# Shaping a helical minibinder against NusG

The target is the bacterial transcription termination/antitermination protein NusG.

Target sequence: MAKRWYVVHTNTGFEDRVKSYIEDRAKMEGVEDLVVEVLVPTETIVEPVKGGKKKTSVRKFFPGYILIKMELNDNSWHFIRNIPKVIGFVGGKLKDGRIDPDSVPDIAEPEVLKIKQQIEEGTLKPKPKVSFDRGETVKVIEGPFANFSGVIEEVRPDKAKVQVLVTIFGRTTPIELDFNQVEKI

Starting binder: SEAKRRRLERVLREPTAQERRGLRRRREELRRAEEAGDEEEARRARNRIDNFLRLGKIFKRTRARGIANQ

This is the structural model for those sequences.
């Protein structure tokens, strides 16, 4: 059976504990080759507190739900269901007292990769506020002019755009780029 | 069966109470950021709403497949 991503329902508030239990017990219970990864979908938020300070916190997207990449069979299904505070898999039906693996819906790998990217984009590593000024030298890092260098001619901070003079084949060509497409040298 | 079809339609059409609360909370966060004039926080709040809706569609689809397989 291929390893697939399944949705598992847990008691609300126990998602991280369930993740730890699974990761800690898989080897001892002989299913480490079947259980690849446990993902708790979260986001990071910034909240004001007294005194004008801000704090960060982590919030679950869907309390009581985790994702598990695993090969699903009778052994691995029982392993997960016997983890404390696990309610069960989303979906699935029993046939002769055993789980029918094909009855348990999975999430396609590309969709889980998007979830992981959203979690990473929600981290609190803010992009540095980069101030660009006319006359500064920049390197283009994205687009058809990647790896070319140029000089900033105009900055539009309200639109997050810069006009960069790039020399191509001995000719200076103005191109418009986003702040994210350039890097100061 | 007809009962299965009706359940599938409900799952796809109707948000759960948890989904409703989650979206309401995130929309309130956006409203507060806009009232405060905090453009950076407003952008982050809009992104959180978009991500929540996208993830919600994935989970809703998964629940619907679970019903269809039973």
């Amino acid at each position: 059976m291929a390893k697939r991503w399944y949705v598992v329902h847990t008691n609300t508030g126990f998602e991280d504990r369930v993740k730890s239990y699974i990761e800690d017990r898989a080897k001892m219970e002989g299913v480490e080759d079947l259980v690849v990864e446990v993902l708790v979908p979260t986001e990071t938020i910034v909240e004001p507190v007294k005194g004008g300070k801000k704090k960060t916190s982590v919030r679950k997207f869907f309390p009581g739900y985790i994702l598990i990449k695993m090969e699903l069979n009778d052994n691995s299904w029982h392993f997960i269901r016997n983890i404390p505070k696990v309610i069960g898999f989303v979906g699935g039906k029993l046939k002769d007292g055993r789980i029918d693996p094909d009855s348990v819906p999975d999430i396609a790998e590309p969709e889980v990769l998007k979830i992981k990217q959203q979690i990473e984009e929600g981290t609190l590593k803010p992009k540095p506020k980069v101030s660009f000024d006319r006359g500064e030298t920049v390197k283009v890092i994205e687009g058809p002019f990647a790896n070319f260098s140029g000089v900033i001619e105009e900055v539009r901070p309200d639109k997050a755009k810069v006009q960069v003079l790039v020399t191509i084949f001995g000719r200076t060509t103005p191109i418009e780029l986003d702040f994210n497409q350039v890097e100061k040298i | 069966s007809e009962a299965k079809r009706r359940r599938l339609e409900r799952v796809l059409r109707e948000p759960t109470a948890q989904e409703r609360r989650g979206l309401r909370r995130r929309r309130e966060e956006l409203r507060r950021a806009e009232e405060a004039g905090d453009e950076e926080e407003a952008r982050r709040a809009r992104n959180r709403i978009d991500n929540f809706l996208r993830l919600g569609k994935i989970f809703k689809r998964t629940r619907a497949r679970g019903i269809a397989n039973q």

Every structure and binding outcome here is predicted by computation rather than measured in a laboratory.

## The two helices and the target's aromatic loop

Trial 1. With the starting binder as the parent, are R54N, L55F and Q70H together a gain, a loss or a wash?

Result: a large predicted loss. The parent's L55 rests against target F61, F62 and I115, its R54 grazes target Q118, and its Q70 hydrogen-bonds to the target's G92 backbone. The variant has no reliable placement. Phenylalanine may crowd the leucine's site, though the substitutions cannot be judged separately.

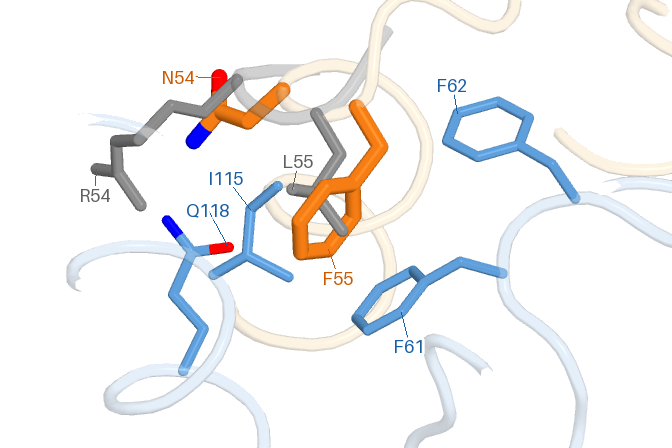
L55F and R54N are overlaid on the parent's pose, with old side chains gray, new ones orange, and target F61, F62, I115 and Q118 blue. Here and below, any dashes link polar atoms that lie close in one sampled model; the description keeps to bonds found in a majority of the models.

Trial 2. How would you label R26Y, K60E and R65A: gain, loss or neutral?

Result: a large computed loss. Binder R26 and R65 form salt bridges with target E43 and D106, while binder K60 has no steady partner. Removing both bridges could explain why no convincing complex emerges.

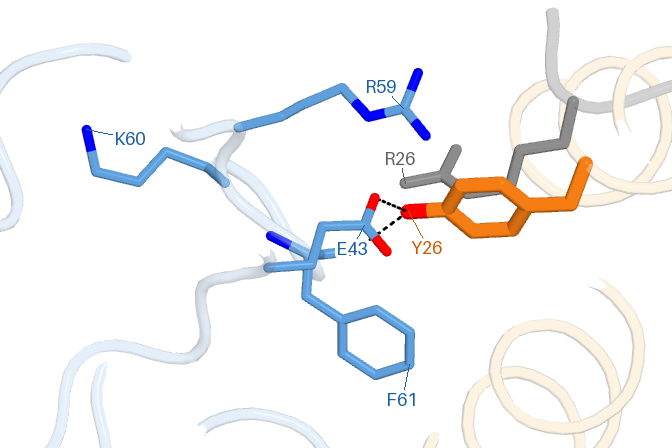
R26Y is shown near target E43, R59 and F61.

Trial 3. Would the variant with R44V, F52W and N69L bind better or worse than the parent?

Result: worse, by prediction. Binder W52 still meets target F61 and F62, while position 44 loses a faint touch on target V46. Binder L69 lies against target S103 and P105, but its side chain cannot make asparagine's hydrogen bond to the S103 backbone, a possible cost.

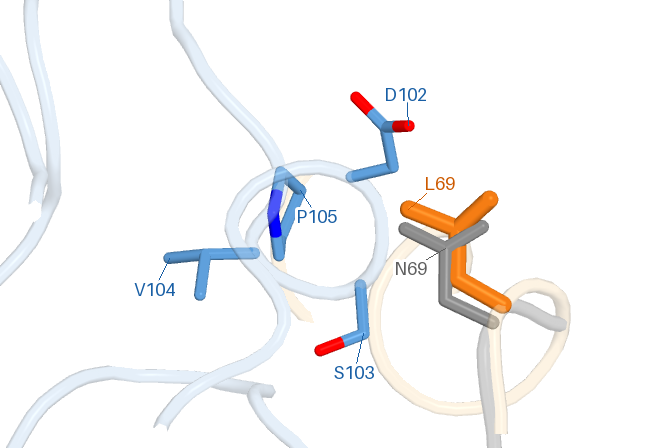
N69L appears beside target S103 and P105, with the parent overlaid on the new pose.

Trial 4. If you try Q18W, E29W, R44L and R65F, what do you anticipate?

Result: a steep predicted decline. Aromatics replace binder residues that hydrogen-bond to the target's P63 backbone and pair with its R59 and D106. Hydrophobic bulk may be a poor exchange for these polar links, but there is no dependable pose to inspect.

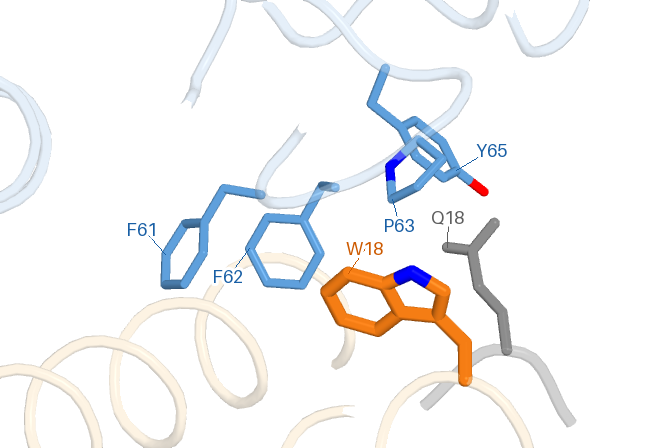
Q18W is shown with target F62, P63 and Y65.

Trial 5. A quick check on Q18M, R25D, R26D and N69S: gain, loss or wash?

Result: a large modelled loss, with the binder's placement uncertain. Aspartates might suit nearby target R59, but binder D26 would put a negative charge near target E43, arginine's former partner. The parent's hydrogen bonds to the target backbone at P63 and S103 are also at risk.

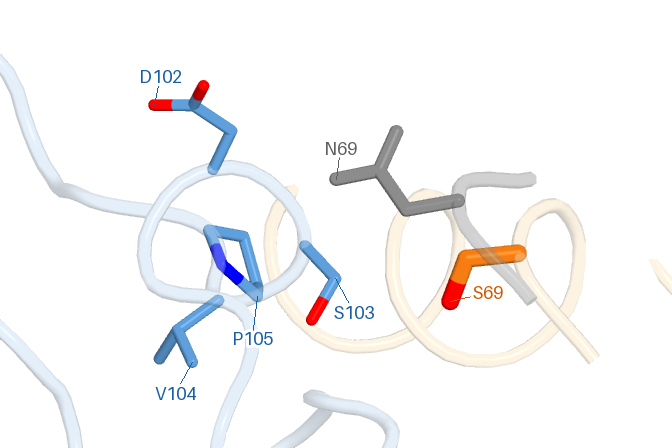
N69S is overlaid on the parent's pose near target D102, S103 and P105.

Trial 6. Do Q18L, E19N, N51Q and R65Y count as gain, loss or neutral?

Result: a heavy predicted loss, without a trustworthy pose. The binder gives up side chains that bond to target P63 and D106, which may matter. It also lengthens residue 51 beside target F61 and Q118, and alters residue 19, which only brushes target F62.

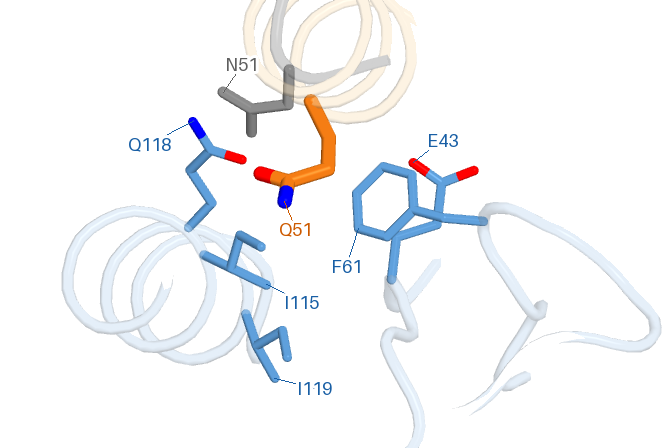
N51Q is overlaid on the parent's pose among target F61, Q118 and I119.

## The hydrophobic surface beneath the second helix

Trial 7. Would the variant with D38W, L55R and T62W bind the target better or worse than the parent?

Result: far worse in the prediction, which finds no firm arrangement. Binder position 38 loses the charge that pairs with target K54. Arginine at 55 would bring charge among target F61, F62 and I115, and tryptophan may be too large for threonine's place against target V7 and P105.

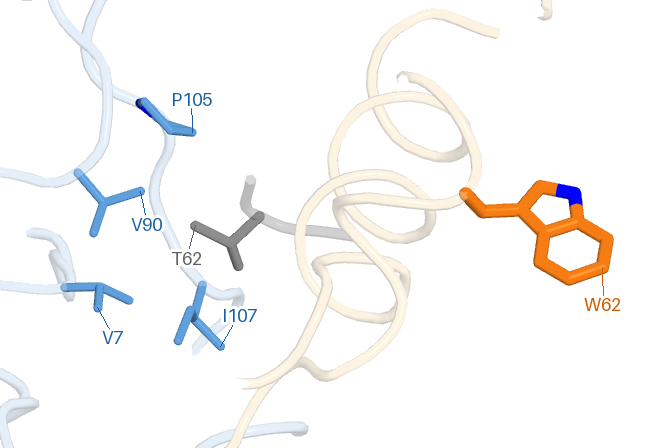
T62W is overlaid on the parent's pose beside target V7, V90 and P105.

Trial 8. What would you expect from R7E, R26Y, F59I and T62A?

Result: a sharp computed decline. Binder Y26 trades the salt bridge to target E43 for a hydrogen bond and packing. Binder I59 keeps target F62 and Y65 but misses L67, and the small A62 loses target V7 and only skims P105. Binder position 7 has no steady contact either way. Any of the thinned contacts could contribute, but none is isolated.

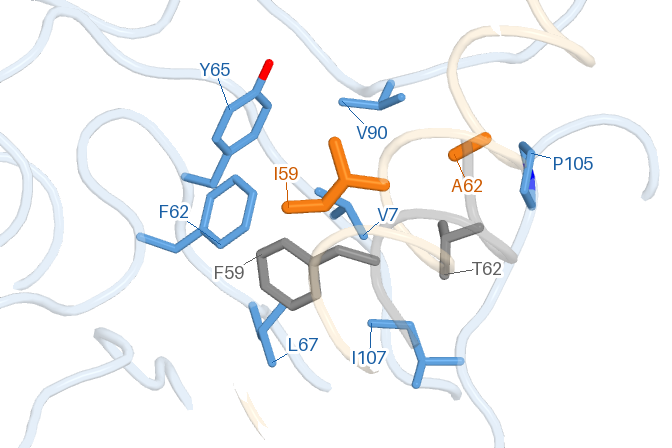
F59I and T62A are shown with target V7, F62, Y65, L67 and P105.

Trial 9. Are E29D, R54K and L55A a gain, a loss or a wash?

Result: a large predicted loss, with the pose unresolved. The first two substitutions preserve charge near target R59 and Q118, although with shorter reach. Alanine removes most of the side chain touching target F61, F62 and I115, making lost packing a plausible cause.

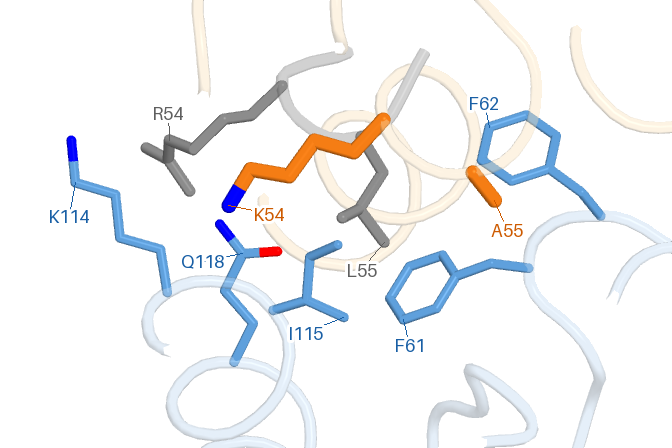
L55A and R54K are overlaid on the parent's pose near target F61, F62, I115 and Q118.

## Between the aromatic loop and the target's helix

Trial 10. Which label fits A3E, D50E, N51I and R63Y: gain, loss or neutral?

Result: a large predicted gain. Binder I51 keeps asparagine's contacts with target F61 and Q118 and adds I119. Where binder R63 merely grazes target V90, Y63 packs against both V90 and Y65 and hydrogen-bonds to the latter. Binder E50 newly brushes target Q118, and binder E3 has no steady contact. Elsewhere, binder Q18 reaches target F62, and binder E40 and R43 reach target P126.

Better coverage of nonpolar surface at positions 51 and 63 is a reasonable explanation, though neither is tested alone. All four substitutions carry forward into the new parent.

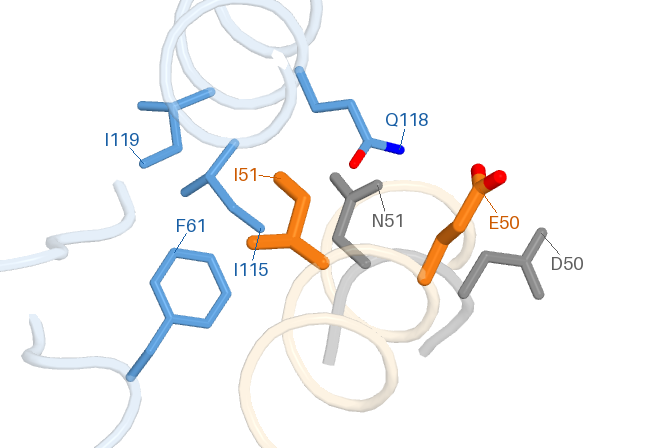
N51I and D50E are shown with target F61, I115, Q118 and I119.

Trial 11. Would the variant with E19D, E40Q, I51Y and N69D bind better or worse than this parent?

Result: far worse, as modelled. Binder Y51 hydrogen-bonds to the target backbone at I115 and I119 but stops packing against I119, and the pose shifts, perhaps to accommodate the ring. Binder Q40 loses target P126, binder D69 leaves target S103 for K93, and binder R48 loses a salt bridge to target E43. Position 19 remains marginal.

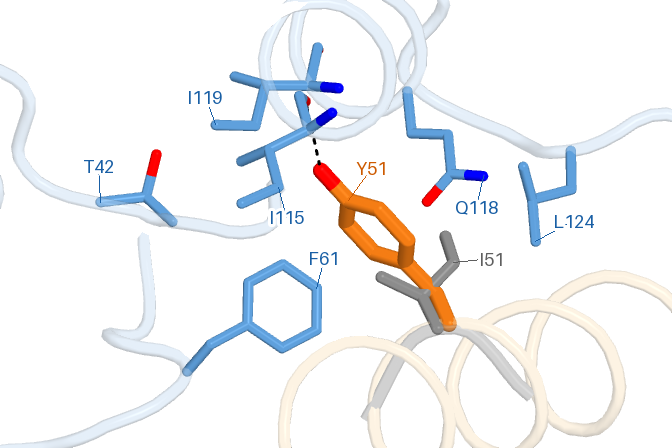
I51Y appears among target F61, I115 and I119, with the parent overlaid on the new pose.

Trial 12. What outcome do you anticipate for R26M, F52Y and Y63K?

Result: a predicted decline. Binder M26 touches target F61 but forfeits the bridge to E43. Binder K63 still lies against target Y65, without the hydrogen bond or the V90 contact. Binder Y52 keeps its aromatic neighbours, while Q18 lets go of target F62 and P63. These losses probably outweigh the new packing.

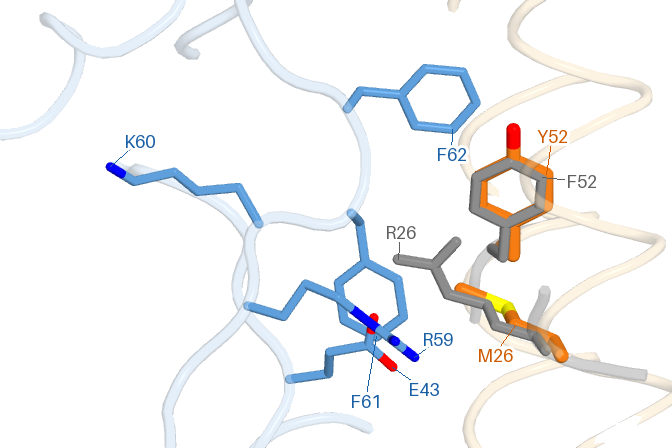
R26M and F52Y are shown with target E43, F61 and F62.

Trial 13. A quick check on E19F, F52H and F59I: gain, loss or wash?

Result: a computed gain. Binder F19 packs against target F62, which glutamate hardly reaches, and binder H52 exchanges aromatic packing for a hydrogen bond to the target's F61 backbone. Binder Q18 and R48 add packing on target P63 and F61, respectively. Together these may offset binder I59 losing target V7 and L67, and binder L55 losing target F62.

F59I also appears in trial 8, so it seems tolerable in some company without necessarily helping. This variant becomes the parent.

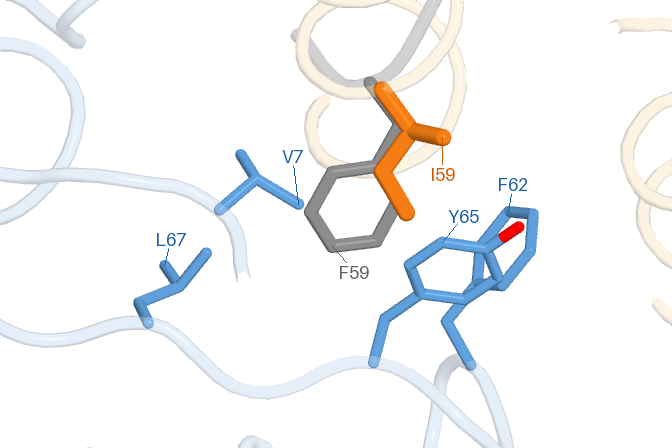
F59I is shown with target V7, F62, Y65 and L67.

## The polar rim

Trial 14. How would you classify Q18H, E29A, N47S and R48M: gain, loss or neutral?

Result: a predicted loss. Binder H18 and S47 drop hydrogen bonds to the target backbone at P63 and Q118. Binder A29 and M48 drop salt bridges to target R59 and E43. Methionine still packs against target E43 and F61 and adds G122, but packing apparently cannot make up for the polar links.

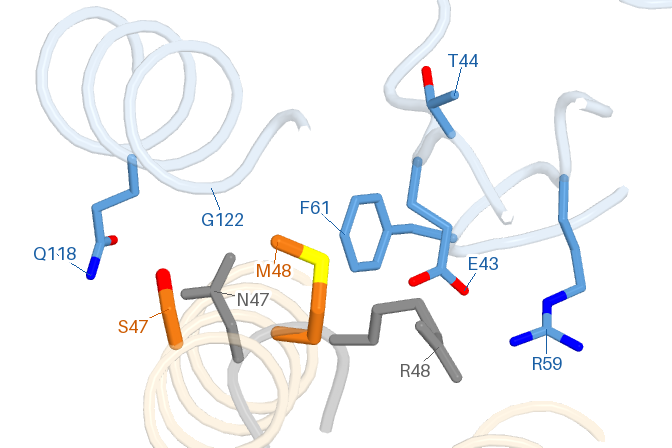
R48M and N47S are shown with target E43, F61, Q118 and G122.

Trial 15. Would the variant with N47H, R54E, Y63G and R65V bind better or worse than the parent?

Result: far worse, by computation. Binder G63 has no ring to offer target Y65. Binder E54 might seem a good partner for target K114, yet it loses arginine's contacts with K114 and Q118, retaining only I115. These losses seem the likelier causes, since binder H47 gains contacts and V65 stays on target P105.

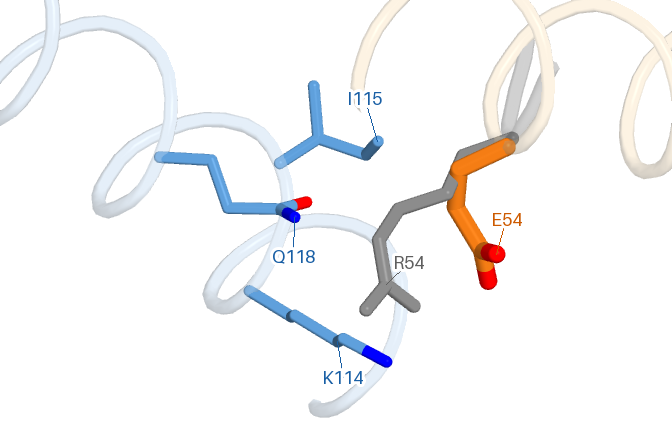
R54E is shown beside target K114, I115 and Q118.

Trial 16. If you try Q18M, R25Q, R48G and T62L, what happens to binding?

Result: a modelled decline. Binder G48 loses the bridge to target E43 and most contact with F61. Binder M18 reaches target Y65 but sacrifices the P63 hydrogen bond, and binder L62 loses target V90. Binder Q25 removes a like charge near target R59, but any relief appears insufficient.

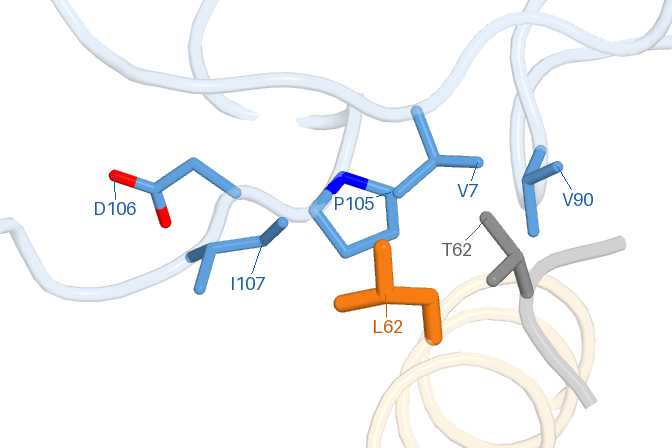
T62L is shown with target V7, V90 and P105.

## The whole interface

The best design comes from trial 13 and is predicted to bind far better than the start. It carries A3E, E19F, D50E, N51I, F52H, F59I and R63Y.

Final binder: SEEKRRRLERVLREPTAQFRRGLRRRREELRRAEEAGDEEEARRARNRIEIHLRLGKIIKRTYARGIANQ

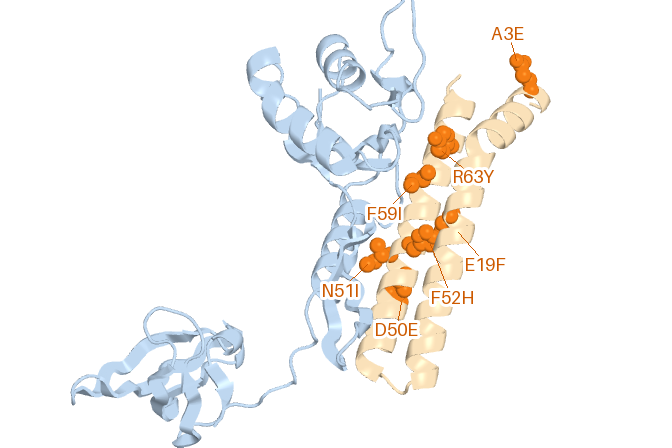
The final complex shows the target in pale blue and the binder in pale orange, with side chains that differ from the start as orange spheres.

What does NusG want from a binder? Because substitutions always come in groups here, each preference is an inference. The predictions favor medium-sized aliphatic side chains at binder 51 and 55, against target F61, I115 and I119. They favor rings at binder 19 and 63, against target F62 and Y65, and threonine at binder 62. Histidine at 52 and isoleucine at 59 are accommodated alongside F19.

Around this core, the predictions favor binder arginines at 26 and 48 for target E43, glutamate at 29 for target R59, and arginine at 54 for target Q118. Amides at binder 18, 47 and 69 supply hydrogen bonds to the target backbone. The predictions disfavor designs that trade these polar links for hydrophobic bulk, strip the ring from 63, put a ring at 51, or shrink, enlarge or charge the leucine at 55.